# Reading a nanobody interface with a UspA domain

The target is a bacterial UspA domain-containing protein.

Target sequence: MERILVALDPGKTSIWTVVHGLNLARRIRARVHILVVSAPQGAGGAERRLREDLKEEIEALVEEARSEHISVDLYVAFGPYDEEVVKFIKDNKITLLVLGVPLPDTGSSSGKFFDFIEKIRRRVDCRIEIVNEKGVKITSKRSE

Starting nanobody, numbered sequentially along the chain: EVQLVESGGGLVQAGGSLRLSCVASGISIRVNLMAWYRQPPGNERDWVATIYLRLTKYADSVKGRFTVSRDNAKNTLYLQMNSLEPEDTATYYCWDDLNEIWGQGTLVTVSS

All structures and effects described here rest on a computer's prediction of the interface, not on measurement.

## The CDR3 edge and the CDR1–CDR2 face

What happens when E100Y replaces the binder's CDR3 Glu100, which forms a salt bridge with target Arg27? The swap is predicted to be advantageous, and this mutant becomes the baseline, the design to beat. Tyr100 hydrogen-bonds to Arg27 and lies against it. Arginine's flat, charged tip pairs well with aromatic rings, which may outweigh the lost salt bridge.

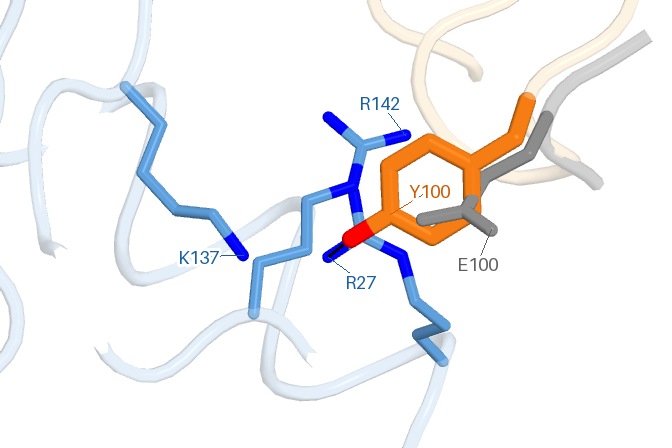
E100Y near target Arg27, Lys137 and Arg142, with the old side chain gray, the new one orange and target residues blue. Throughout, dashed lines are the polar contacts of just the one model drawn; some don't hold up in repeat predictions, and the text doesn't count them.

How do R30K, V31Y and Y52L fare together? In CDR1, Arg30 pairs with target Glu68, while Val31 touches Arg26 and Glu68; in CDR2, Tyr52 rests on target Trp16, Val19, Leu22 and Leu61. The combination is predicted to be severely damaging. No reliable binding arrangement emerges, and the blame cannot be assigned to one swap.

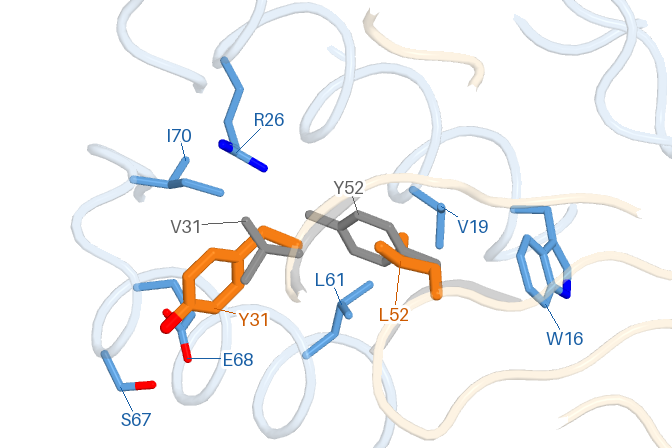
V31Y and Y52L overlaid on the earlier pose, near target Trp16, Val19, Arg26, Leu61 and Glu68.

## CDR2 beside target Glu64 and Trp16

Binder Leu53 leans on target Glu64, so what does L53N do? It is predicted to be damaging. Asn53 hardly reaches Glu64, and binder Leu33, Tyr52 and Lys57 each lose a contact. Leucine's nonpolar bulk probably helps seat the loop.

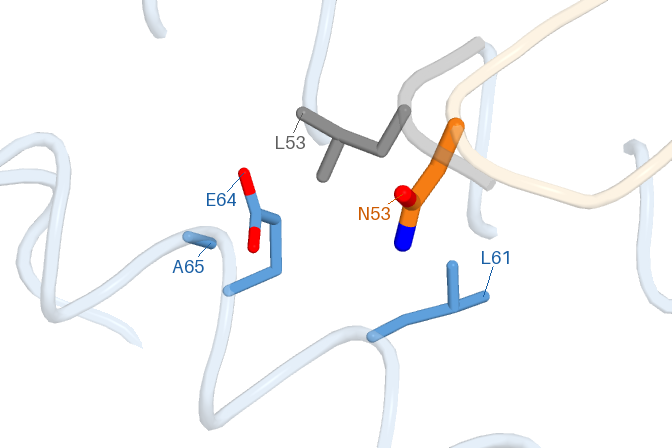
L53N near target Leu61, Glu64 and Ala65.

What about K57G, given that binder Lys57 touches target Trp16 and Lys134 and hydrogen-bonds to the Glu133 backbone? This mutant is also predicted to be damaging. Gly57 only grazes Trp16, presumably because it has no side chain to pack or bond with.

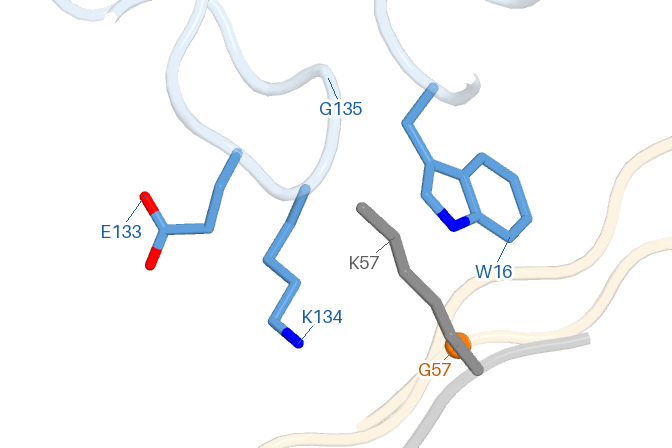
K57G near target Trp16, Glu133, Lys134 and Gly135.

## CDR3 beside target Asn23

Binder Asp97 hydrogen-bonds to target Asn23 and holds Arg27 through a salt bridge and a backbone hydrogen bond. How does D97G compare? It is predicted to be tolerated, with little change, and the baseline stays. Gly97 bonds to Asn23 through the backbone, while binder Leu33 loses contacts with target Val19 and Asn23. The acidic side chain appears dispensable.

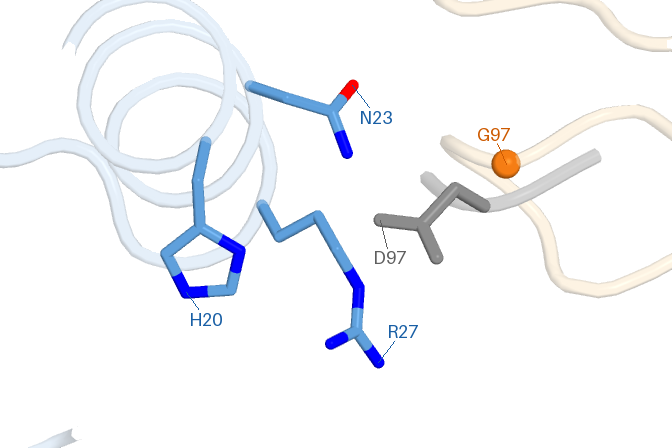
D97G near target His20, Asn23 and Arg27.

## CDR2 against the target helices

What follows from Y52I, at the binder tyrosine spanning target Trp16, Val19, Leu22 and Leu61? Alone, this swap is predicted to be highly damaging, and the complex can no longer be placed with confidence. Isoleucine is hydrophobic too, but it probably cannot cover the patch as a broad ring does.

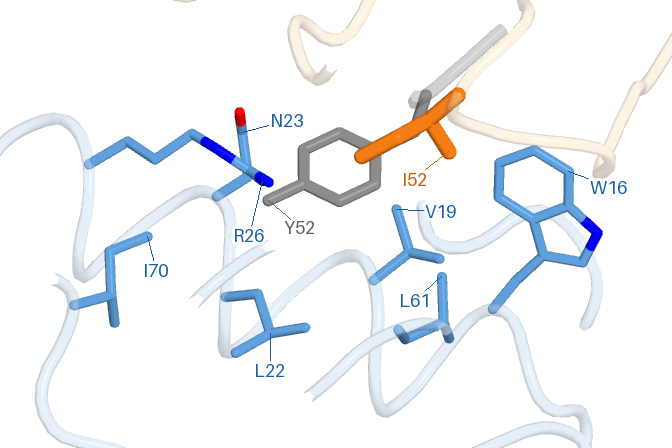
Y52I near target Trp16, Val19, Leu22 and Leu61.

And L53P, which changes the binder leucine lying on target Glu64? The mutant is predicted to be very damaging, leaving no dependable model of the complex. Proline lacks leucine's reach and restricts the backbone, so it may distort the turn beside Tyr52.

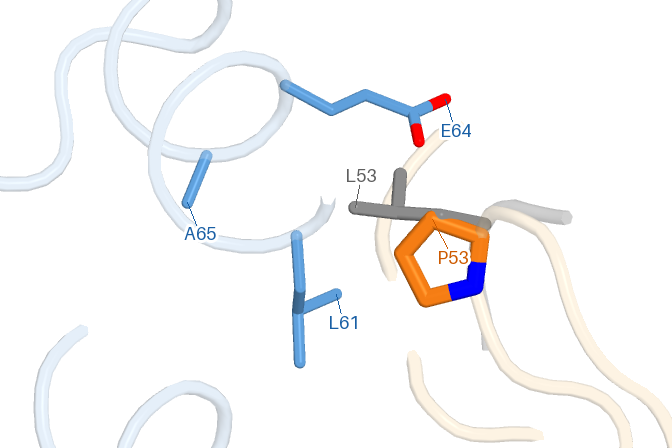
L53P overlaid on the earlier pose, near target Leu61, Glu64 and Ala65.

## Across the three loops

What results from combining V31T, T56R and D97G? Binder Val31 touches target Glu68 and Arg26, with a backbone bond to the latter; Thr56 skims Trp16; Asp97 engages Asn23 and Arg27. The trio is predicted to be advantageous, and all three swaps enter the baseline.

Thr31 adds a hydrogen bond to Arg26, Arg56 still skims Trp16, and Gly97 bonds to Asn23 through the backbone. Binder Leu33 and Lys57 lose some contacts. Threonine's hydroxyl on a valine-like shape could explain the gain, but no mutant isolates it.

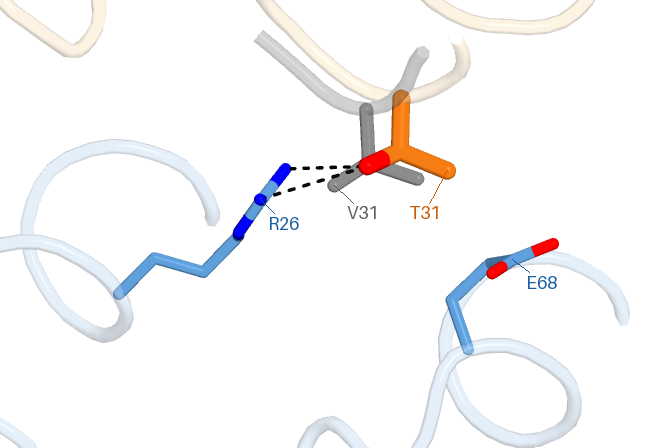
V31T near target Arg26 and Glu68.

How does the binder respond to Y52K, R54D and N99S? Tyr52 covers the target's hydrophobic patch, Arg54 brushes target Ala60 and Glu64, and Asn99 has no consistent partner. This set is predicted to be severely damaging, with no trustworthy placement. A charge on the hydrophobic patch is a plausible cause, though an aspartate near Glu64 could contribute.

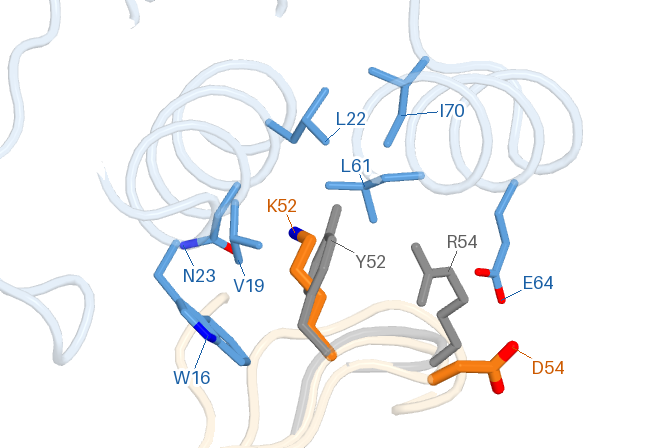
Y52K and R54D overlaid on the earlier pose, near target Trp16, Val19, Leu61 and Glu64.

## CDR2 beside the target's Lys134 loop

Binder Lys57 now touches target Trp16 and bonds to the Glu133 backbone. What does K57S bring? The swap is predicted to be advantageous and joins the baseline.

Ser57 contacts Trp16 and Lys134 and hydrogen-bonds to the Lys134 backbone. Binder Tyr58 gains a backbone bond to Lys134, Trp47 reaches target Val136, and Arg30 pairs with target Glu64, although Thr31's extra bond and Tyr52's contact with Leu22 disappear. Serine probably lets the target loop settle closer while offering a hydroxyl that glycine lacks.

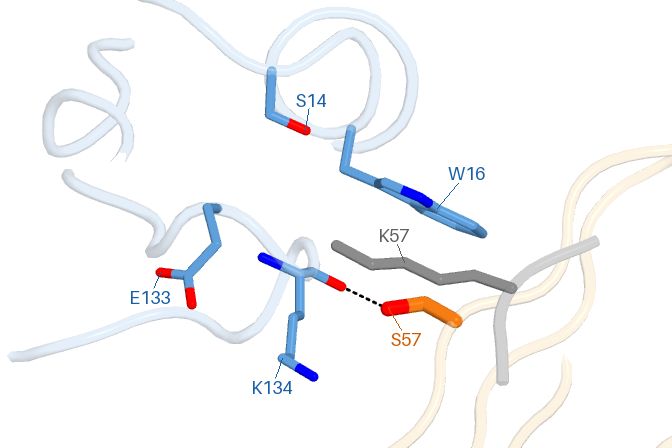
K57S near target Ser14, Trp16, Glu133 and Lys134.

## Around target Trp16, Asn23 and Arg27

Binder Leu98 lies against target Arg26 and Arg27, with a backbone bond to Arg27. What is the effect of L98I? Despite the similar chemistry, it is predicted to be strongly damaging. Ile98 touches target Asn23 instead, and binder Trp47 and Ser57 lose contacts with the Lys134 loop. Branching nearer the backbone may shift the whole binder.

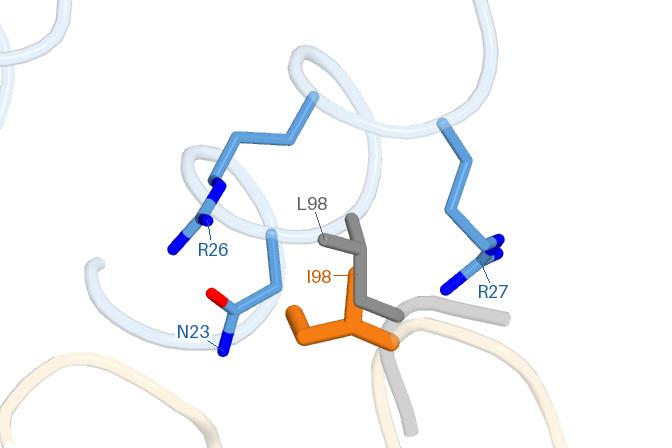
L98I near target Asn23, Arg26 and Arg27.

What if T50L, Y52E and S57G arrive together? All three original CDR2 residues touch target Trp16, with Tyr52 also on Val19 and Leu61, and Ser57 bonded to Lys134. The mutant is predicted to be highly damaging, and its placement is uncertain. Losing the ring and the serine's bond fits earlier results, but T50L cannot be judged separately.

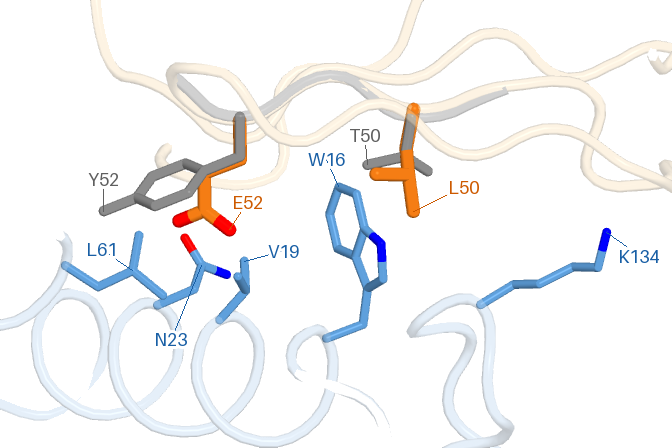
Y52E and T50L overlaid on the earlier pose, near target Trp16, Val19, Leu61 and Lys134.

How does G97N fare, where binder Gly97 makes a backbone bond to target Asn23? It is predicted to be very damaging. Asn97 bonds to Arg27 instead and Thr31 regains its bond to Arg26, but binder Trp47, Ser57 and Tyr58 lose contacts with the Lys134 loop. Similarly sized aspartate served in an earlier baseline, so any crowding may be specific to the arrangement that came with Ser57.

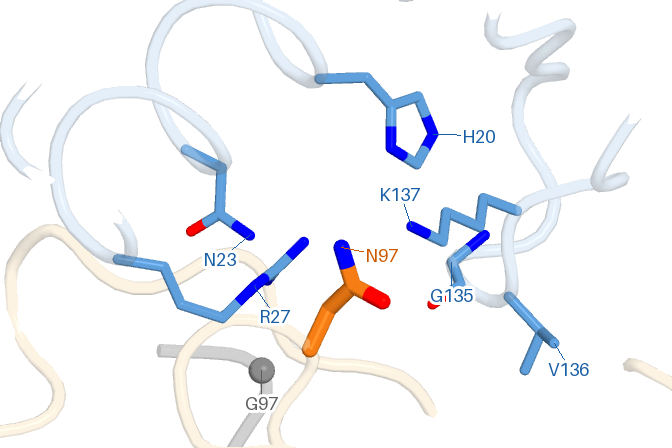
G97N near target His20, Asn23, Arg27 and Val136.

In the binder's CDR1, Leu33 sits against target Asn23. What does L33Y do there? The swap is predicted to be severely damaging and yields no convincing complex. The larger ring probably lacks room against the target helix.

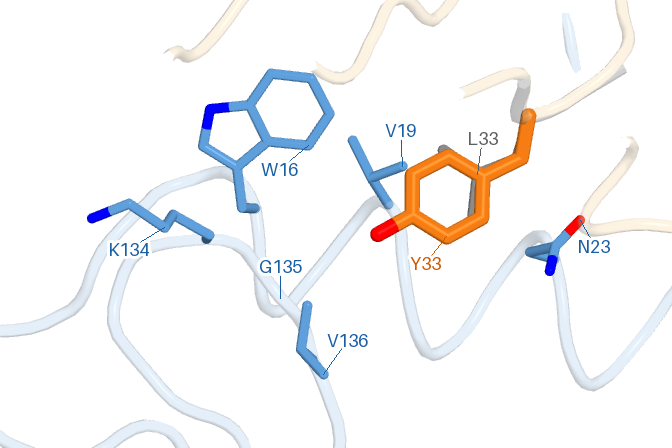
L33Y near target Trp16, Val19, Asn23 and Val136.

## The rims of CDR2 and CDR3

What comes of R56Q, at a binder arginine that only grazes target Trp16? It is predicted to be tolerated, making no real difference, so the baseline keeps Arg56. Gln56 makes the same faint contact, suggesting that charge matters little here.

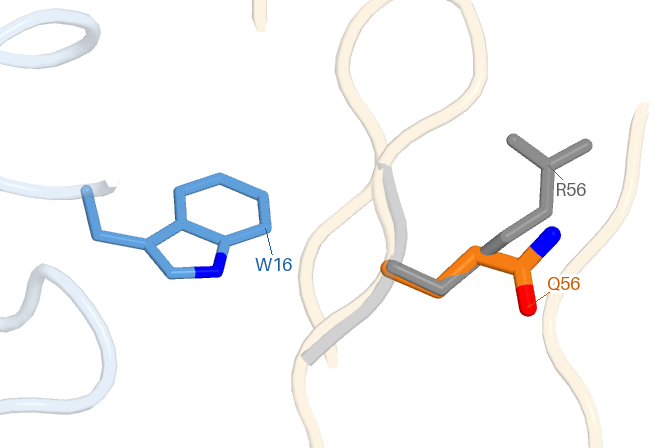
R56Q near target Trp16.

What about L98E, which puts an acid where binder Leu98 meets target Arg26 and Arg27? This swap is predicted to be strongly damaging, with no credible binding arrangement. Although the charges look complementary, the site seems to need leucine's shape against the arginines' hydrocarbon stems.

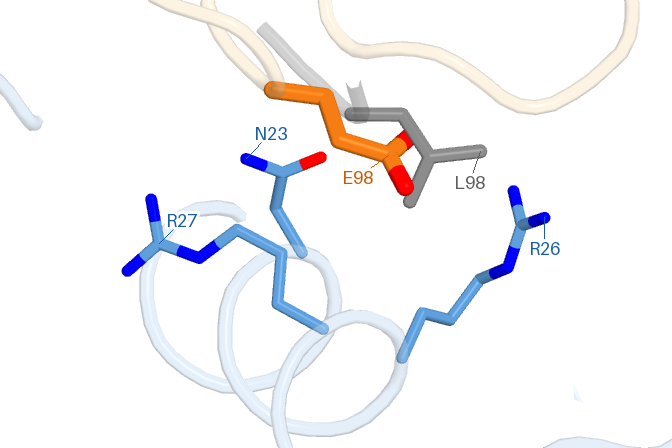
L98E near target Asn23, Arg26 and Arg27.

Binder Asn99 makes only glancing contact with target Arg27, so how does N99H turn out? It is predicted to be damaging. His99 finds no lasting partner, and binder Tyr58 loses its backbone bond to target Lys134. The local contacts do not explain why.

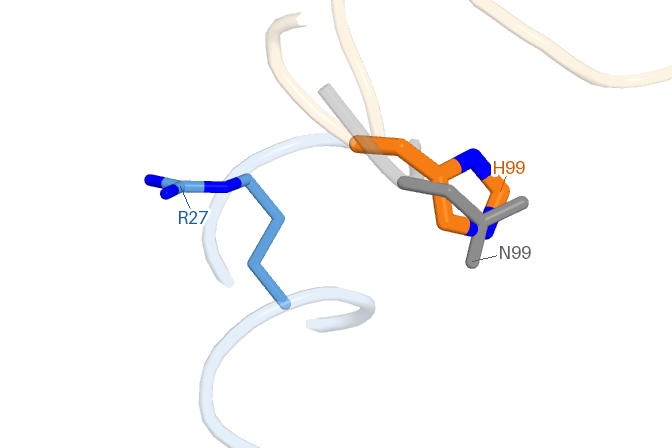
N99H near target Arg27.

## The whole interface

The best design carries V31T, T56R, K57S, D97G and E100Y. Its interface is confidently modelled and predicted to be far better than the starting one.

Final sequence: EVQLVESGGGLVQAGGSLRLSCVASGISIRTNLMAWYRQPPGNERDWVATIYLRLRSYADSVKGRFTVSRDNAKNTLYLQMNSLEPEDTATYYCWDGLNYIWGQGTLVTVSS

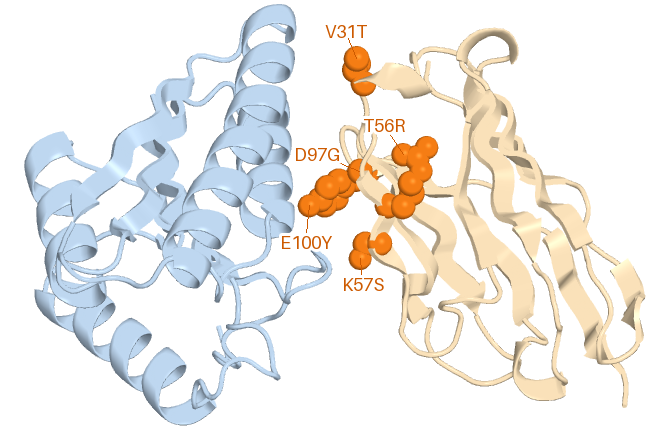
The final complex, with the target pale blue, the binder pale orange and side chains that differ from the start as orange spheres.

On the target's hydrophobic patch around Trp16, Val19 and Leu61, the predictions favor the binder's aromatic Tyr52, with Thr50 and Leu55 alongside and Leu53 against target Glu64. At target Arg26 and Arg27, they favor leucine at binder position 98 and tyrosine at 100 over acids. Near target Asn23, they favor Leu33 and, in the final setting, Gly97.

At the target's Lys134 loop, the favored residue is a small, hydrogen-bonding Ser57, supported by binder Trp47, Tyr58 and Asp60. Binder Arg30 supplies positive charge for target Glu64 and Glu68, while Thr31 and Asn32 bond to target Arg26. Position 56 appears more forgiving.

The predictions argue against replacing the ring at binder position 52, and against tyrosine at 33, asparagine or proline at 53, glycine at 57, asparagine at 97, isoleucine or glutamate at 98, and histidine at 99.